# Mutations in a minibinder against a Microbulbifer acetyltransferase domain

The target is an acetyltransferase (GNAT) domain-containing protein from Microbulbifer.

Target sequence: MIRRLITSDAERLQRLWMDTFSQAHPSLPLCYWRARLPDLHRCWGEETVLVYCSGGTDRADGMIATSKGGELTCLFVARALQGTGAGSDLLSGVLGTQPWLSVCVLEENLGARYFFQRHGFREHERRYCPVARQDQLLMHRAGRRSNLRTRA

Starting binder: MSKVERVEEKAKEILKTVGENEELKSFLRVIITQAREFVEFYGDEGSDEEFKEFVIPMAEFNLKQTEDPKVKERKIALLEEALKD

The two are predicted to dock like this:
């Protein structure tokens, strides 16, 4: 169900990433996402990279990547699996060791914004992205912020 | 000659030098697969720098998963040779 990334996942994950991100962002053309494939490729080297495999298969149907600093740099699942809990399973796979996470989401990606909100993330900051012609939202998951600031 | 044809031609020559080492052959397949994927996403319009930036990341991931330093050194040399103009 959940496993570590292997090199043979790249071909399918690249196609799924293109498909899911272009579908989630109707205002951005396919060429915008082709130019961002290097963002996915940088995720290969992140501190934690987990893959979702459906139905007892070894086929990669989703991916999550988190950096050493607690940034969720990538999360997507095949469109057929959206709404089935696959994204929640991937997120649960990293929250056990990284309870505090941040994520950046473009304003128009309503599905991702709702998904993260229901998992305890809240908007912290907005910044206009001229290339995407919309706001980028920085969202943080609630939890203990700093060892120096203790909350009961 | 297209970027993918050049890489495939070089990979065939390199395969003659690695013999039956399955780990090195699998590594070369990673390079070839990414080269083919580049053409699927960009056609023939991408630059040589964009091509290398597309192919190298998964090769680097494979290198990070390689425990034997002698095998890692051989993979680095193979990657450099496969991508050389």
């Amino acid at each position: 169900m959940i496993r570590r990334l292997i090199t043979s996942d790249a071909e399918r994950l690249q196609r799924l990433w293109m498909d899911t991100f272009s579908q989630a962002h109707p205002s951005l053309p396919l060429c915008y996402w082709r130019a961002r494939l290097p963002d996915l490729h940088r995720c290969w080297g992140e501190e934690t990279v987990l893959v979702y495999c459906s139905g007892g298969t070894d086929r990669a149907d989703g991916m999550i990547a988190t950096s050493k600093g607690g940034e969720l740099t990538c999360l997507f699942v095949a469109r057929a699996l959206q709404g089935t809990g696959a994204g929640s399973d991937l997120l649960s796979g990293v929250l056990g060791t990284q309870p505090w996470l941040s994520v950046c989401v473009l304003e128009e990606n309503l599905g991702a914004r709702y998904f993260f909100q229901r998992h305890g993330f809240r908007e912290h900051e907005r910044r206009y992205c001229p290339v995407a012609r919309q706001d980028q939202l920085l969202m943080h998951r609630a939890g203990r912020r700093s060892n120096l600031r203790t909350r009961a | 000659m297209s970027k993918v044809e050049r890489v495939e031609e070089k990979a065939k020559e390199i395969l003659k030098t690695v013999g039956e080492n399955e780990e090195l052959k699998s590594f070369l397949r990673v390079i070839i697969t990414q080269a083919r994927e580049f053409v699927e996403f960009y056609g023939d319009e991408g630059s040589d720098e964009e091509f290398k930036e597309f192919v190298i990341p998964m090769a680097e991931f494979n290198l990070k998963q390689t425990e034997d330093p002698k095998v890692k050194e051989r993979k680095i040399a193979l990657l450099e040779e496969a991508l050389k103009d």

All structures here are computer models, and the effects on binding are predicted from them, not measured.

Trial 1. Together, E37L and M58V are expected to enhance affinity over the starting binder. In the binder's second helix, E37 forms a salt bridge with target R15 and a hydrogen bond with Q14, but lies near the like-charged E11. Leucine rests against all three, and may gain more by removing the repulsion than it loses in polar bonds. In the third helix, V58 keeps methionine's contact with target W44 but gives up T7 and A10, while binder F54 gains contact with target L37. The double mutant becomes the parent, the best design so far, on which new mutations are made.

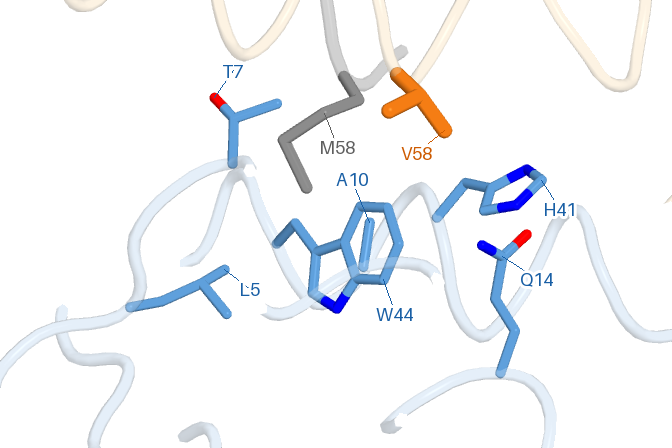
M58V near target T7, A10 and W44, with the old side chain gray, the new one orange and target residues blue. Dashes in these pictures mark polar contacts in a single prediction; only those that persist from model to model count as bonds in the text.

Trial 2. F41L with E53Q is expected to reduce affinity. Binder F41 spans target Q14, R15, M18 and L37 and makes a backbone hydrogen bond to R34, whereas leucine retains only M18. Binder L37 also loses target E11 and R15. Since binder position 53 only grazes target H41 before the change and has no lasting contact afterward, the lost ring is the likelier cause.

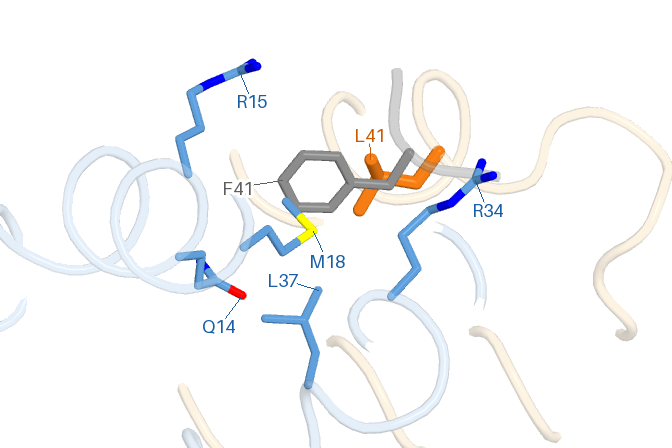
F41L beside target Q14, R15, M18, R34 and L37.

Trial 3. The triple mutant F54L, F61A, N62R is expected to be a much weaker binder. It cannot be placed reliably on the target, so its contacts are unknown. In the parent's third helix, F54 lies against target L37 and H41, F61 covers L5, I6, T7 and W44, and N62 touches T7. Shrinking both aromatic residues plausibly removes too much nonpolar surface, though arginine may also contribute.

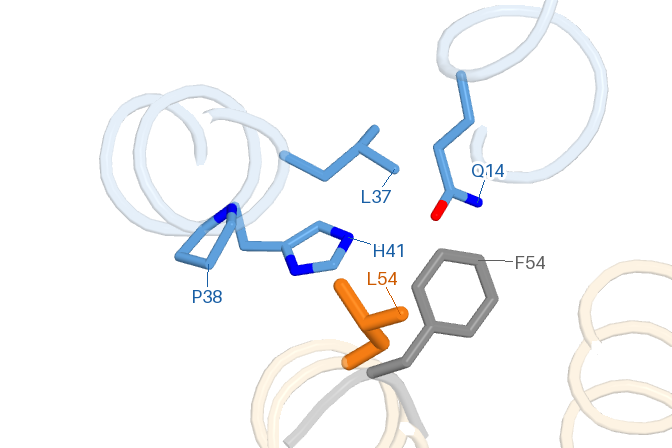
F54L overlaid on the parent's pose, near target Q14, L37, P38 and H41.

Trial 4. Pairing L37K with Y42R is expected to hurt greatly, and the modelled binding mode becomes uncertain. The parent's L37 sits beside target R15, and its Y42 lies against target R34 and L37 while hydrogen bonding to the R34 backbone. Each mutation thus brings positive charge toward a target arginine, making repulsion a reasonable explanation.

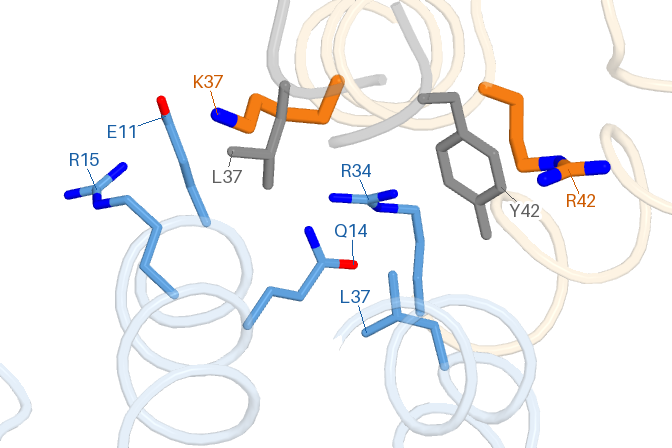
L37K and Y42R with target E11, Q14, R15, R34 and L37.

Trial 5. Q34H and P57V are expected to reduce affinity sharply. The contacts do not explain this: binder H34 keeps the hydrogen bond to target Q14 and adds contact with E11, while V57 meets target H41 as proline does. Proline constrains the backbone, so replacing it could alter the third helix, but that is conjecture.

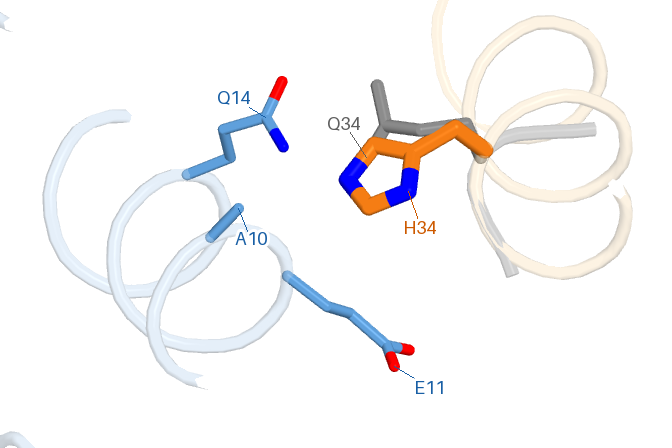
Q34H next to target A10, E11 and Q14.

Trial 6. With E40I and F54M, the design is expected to be a far weaker binder. Binder E40 forms a salt bridge with target R15, which isoleucine merely brushes. M54 still reaches target L37 but loses H41, perhaps because a flexible chain is a poor substitute for a flat ring. Binder F41 also loses R15, and a new contact between binder V58 and target A10 apparently fails to compensate.

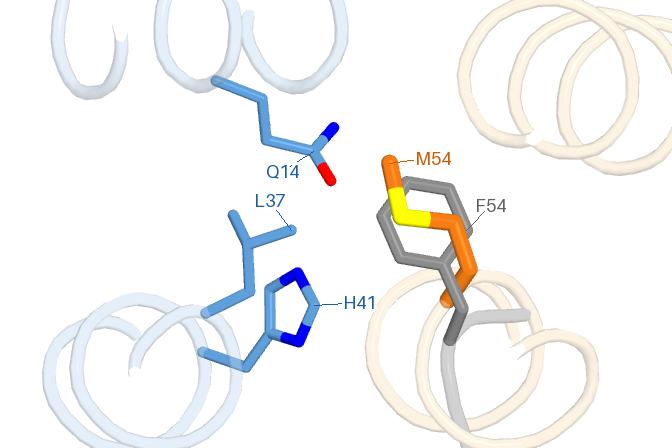
F54M beside target Q14, L37 and H41.

Trial 7. F61M plus Q65E is expected to help. Binder M61 preserves the ring's contacts with target L5, T7 and W44, giving up I6. Where Q65 only skims this region, E65 settles against target I6 and T7 and hydrogen bonds to both the backbone and side chain of T7. Binder N62 adds a backbone hydrogen bond with T7, and V58 reaches target A10. A carboxylate is a good acceptor for amide and hydroxyl groups, so this network may explain the gain, although neither mutation is tested alone. Both pass into the new parent.

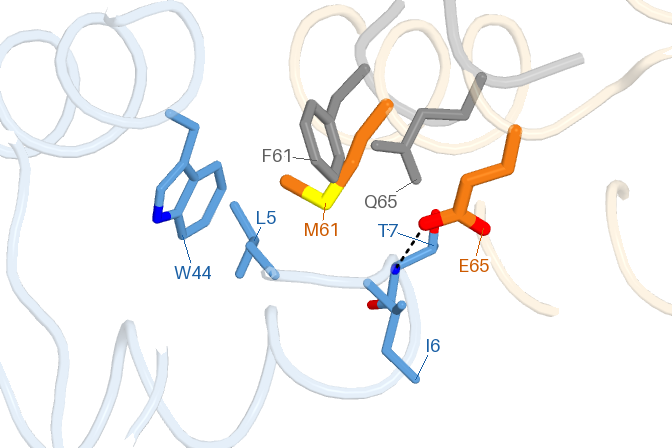
F61M and Q65E with target L5, I6, T7 and W44.

Trial 8. Combining F41Y with E65L is expected to reduce affinity. Binder Y41 touches target M18, R34 and L37, but loses Q14, R15 and the backbone hydrogen bond. Leucine at 65 cannot replace the side-chain hydrogen bonds to target T7 and makes only glancing contact. Binder L37 also loses target E11 and R15, and Y42 loses target L37, suggesting a looser fit along the second helix.

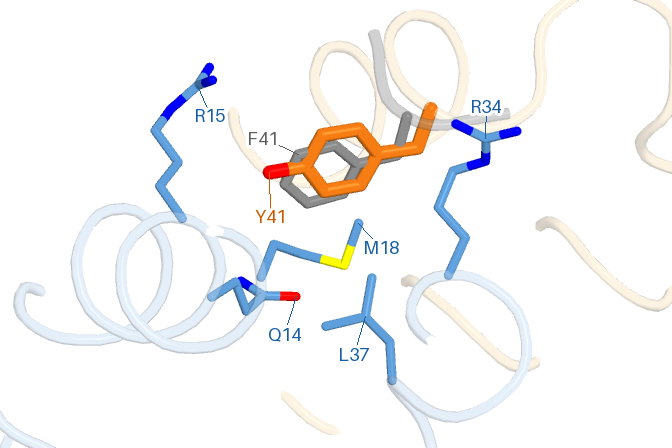
F41Y among target Q14, R15, M18, R34 and L37.

Trial 9. T33N and F54N are expected to hurt severely. Binder T33 rests on target E11, which asparagine scarcely reaches. N54 keeps target H41 but loses target L37, and binder Y42 loses that leucine too. Binder E53 gains contact with target P38, yet a small polar amide at 54 probably leaves the nonpolar patch poorly covered.

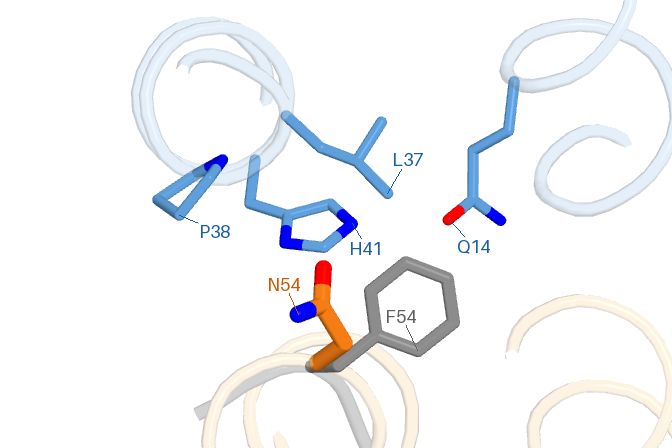
F54N near target Q14, L37, P38 and H41.

Trial 10. The pair E40M and F54A is expected to give a much weaker binder, with no dependable docked arrangement. Methionine lacks the charge that pairs binder E40 with target R15, and alanine offers only a methyl group where F54 meets target L37 and H41. Either loss could be responsible.

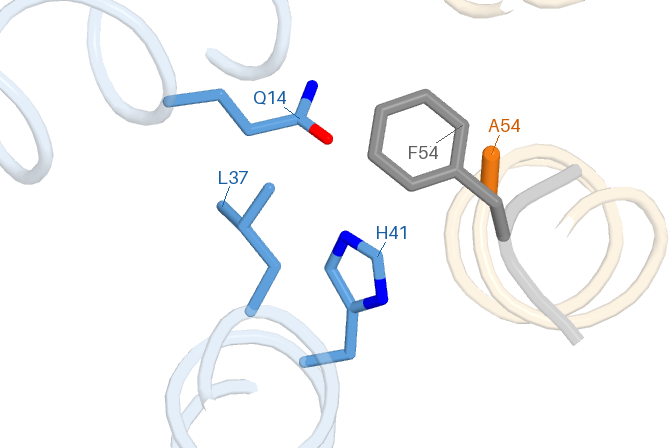
F54A superimposed on the parent's pose, with target Q14, L37 and H41.

Trial 11. Introducing L37A, V58A and M61S is expected to reduce affinity greatly, and the binder's position is left unresolved. All three mutations shorten nonpolar side chains. In the parent, L37 covers target E11, Q14 and R15, while V58 and M61 share target W44. Trimming both helices at once probably leaves too little surface in close contact.

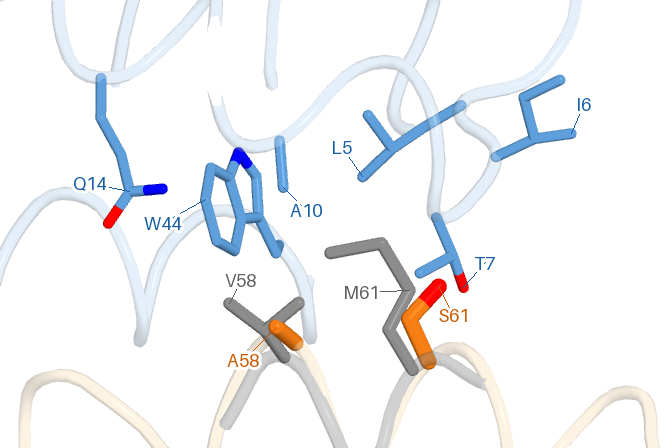
M61S and V58A placed on the parent's pose, near target L5, T7, A10 and W44.

Trial 12. L37I, N62F and E65R together are expected to hurt badly. The model gives no trustworthy placement, so only the parent's contacts offer clues. Binder N62 and E65 both hydrogen bond with target T7, an arrangement that a bulky ring and a positive side chain could disrupt. Isoleucine, branched closer to the backbone, may also fit differently against target E11, Q14 and R15.

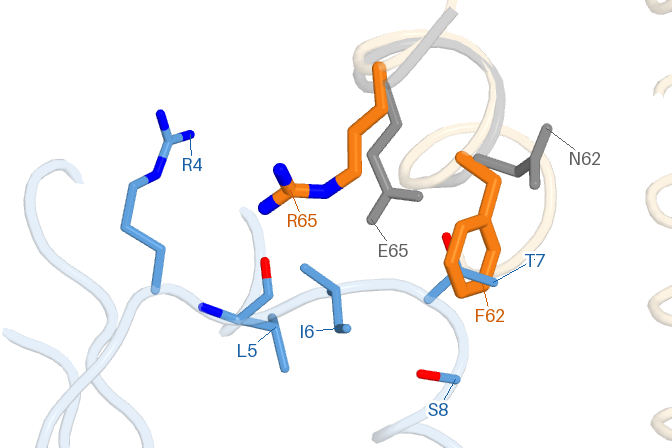
E65R and N62F overlaid on the parent's pose, alongside target residues R4 through S8.

Trial 13. A design carrying F54Y and P57I is expected to be a far weaker binder, and how it would dock is unclear. Binder F54 and P57 both lean on target H41 in the parent. The added hydroxyl or the bulkier isoleucine may crowd that spot, so keeping an aromatic ring at 54 is no guarantee.

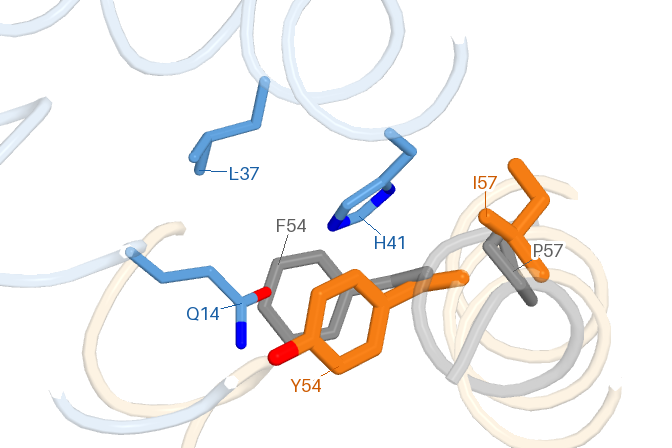
F54Y and P57I set on the parent's pose, with target Q14, L37 and H41.

Trial 14. E40L with F54L is expected to reduce affinity substantially. Binder L40 lies against target R15 but cannot form the salt bridge. L54 only grazes target Q14, L37 and H41, and binder Y42 loses both target L37 and its hydrogen bond to the R34 backbone. Nonpolar character alone seems insufficient at these positions.

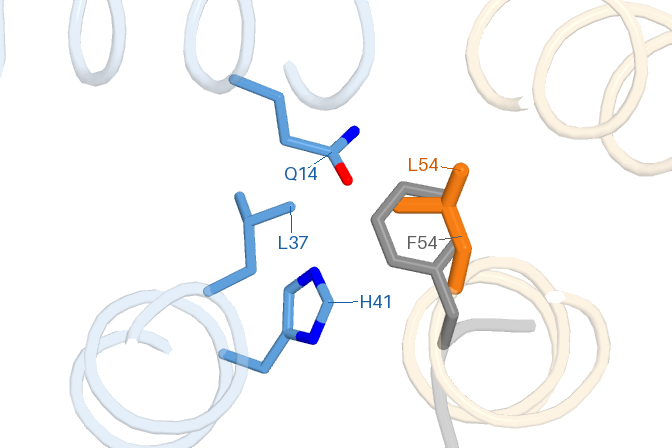
F54L facing target Q14, L37 and H41.

Trial 15. The combination of T33R and E65Y is expected to hurt. Although opposite in charge to target E11, binder R33 forms no salt bridge and makes less contact with it than threonine does. Y65 gives up target I6 and the hydrogen bonds to T7 for a faint touch on L5. This fits the idea that glutamate's polar bonds matter more here than bulk.

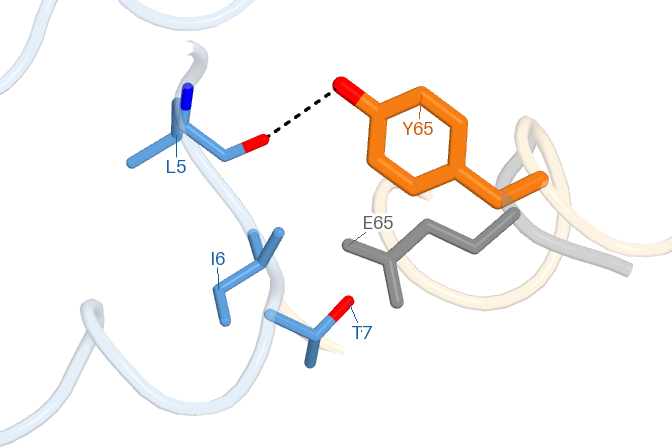
E65Y beside target L5, I6 and T7.

Trial 16. F54W, P57M and E65K are expected to reduce affinity steeply, leaving no credible model of the complex. Tryptophan and methionine enlarge the binder residues that meet target H41, and may not fit. Lysine meanwhile replaces the hydrogen-bond acceptor facing target T7 with a positively charged donor.

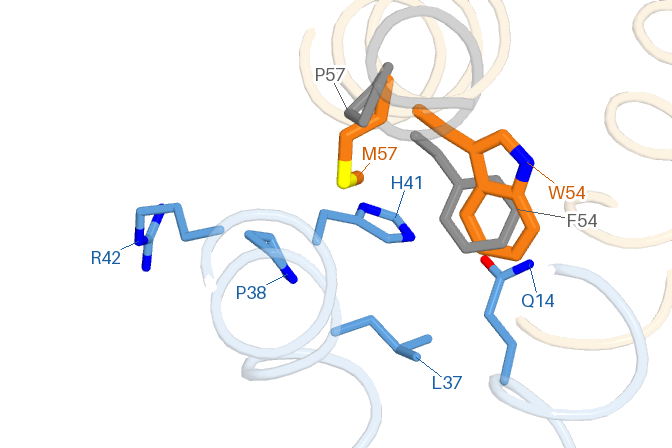
F54W and P57M superimposed on the parent's pose, near target L37, P38, H41 and R42.

Trial 17. With Y42L and F54L, the design is expected to be a much weaker binder. Binder L42 still touches target R34, but loses the hydrogen bond to its backbone and the contact with target L37. L54 retains that leucine but not target H41, and binder L37 loses target Q14. The smaller side chains appear unable to cover what the rings do.

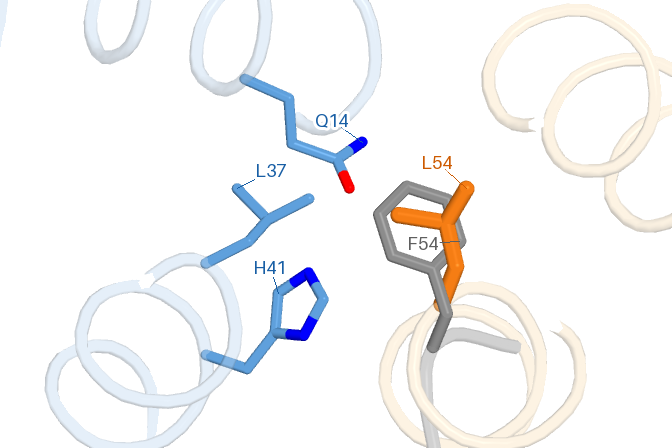
F54L with target Q14, L37 and H41.

Trial 18. T17S, R29N and K52V are expected to enhance affinity. These positions, in the binder's first, second and third helices respectively, make no persistent target contact before or after. Elsewhere, binder loop residue E45 gains a salt bridge with target R34, while binder V30 loses target T7. The effect is presumably indirect, perhaps through reduced positive charge or a shift in the helices, and cannot be assigned to one mutation. All three are kept.

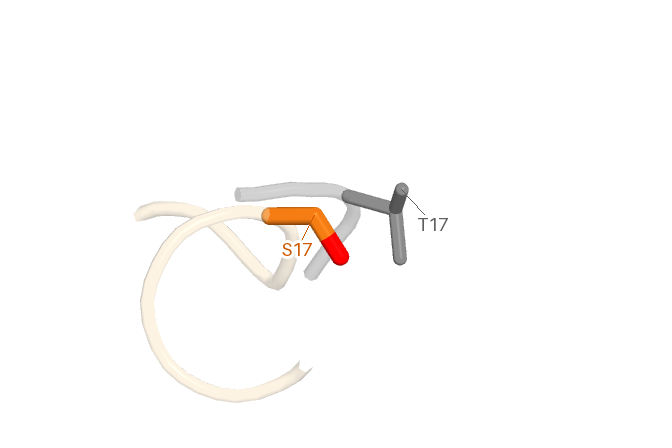
T17S, with the parent overlaid on the new pose and no target residue near enough to draw.

The best design overall comes from trial 18 and carries T17S, R29N, E37L, K52V, M58V, F61M and Q65E. It is expected to be a far stronger binder than the starting design, and its interface is modelled with confidence.

Final binder: MSKVERVEEKAKEILKSVGENEELKSFLNVIITQARLFVEFYGDEGSDEEFVEFVIPVAEMNLKETEDPKVKERKIALLEEALKD

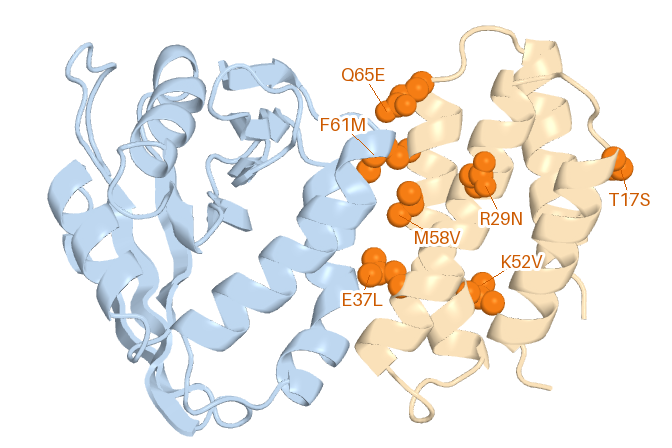
The final complex, with the target pale blue, the binder pale orange and side chains that differ from the start as orange spheres.

For this target, the predictions favor an aromatic center flanked by well-placed polar groups, though mutations are always tested in combination and individual preferences are inferred. Binder F41, Y42 and F54 surround target L37, with F41 extending to Q14, R15 and M18, Y42 to R34, and F54 to H41. Every variant that replaces one of these rings is predicted to bind less well, including those with a different aromatic residue. Proline is the favored neighbor of F54 at binder position 57.

Medium-sized nonpolar side chains suit the adjoining surfaces: leucine at binder position 37 over target E11, Q14 and R15, and valine at 58 and methionine at 61 against target W44. Around them, the models favor binder E40 and E45 opposite target R15 and R34, binder T33 and Q34 beside target E11 and Q14, and binder N62 and E65 hydrogen bonded to target T7. The changes to avoid, by these predictions, are shrinking the nonpolar contacts, adding bulk around target H41, placing positive charge beside the target's arginines, and trading the glutamates at 40 and 65 for side chains that cannot make the same polar bonds.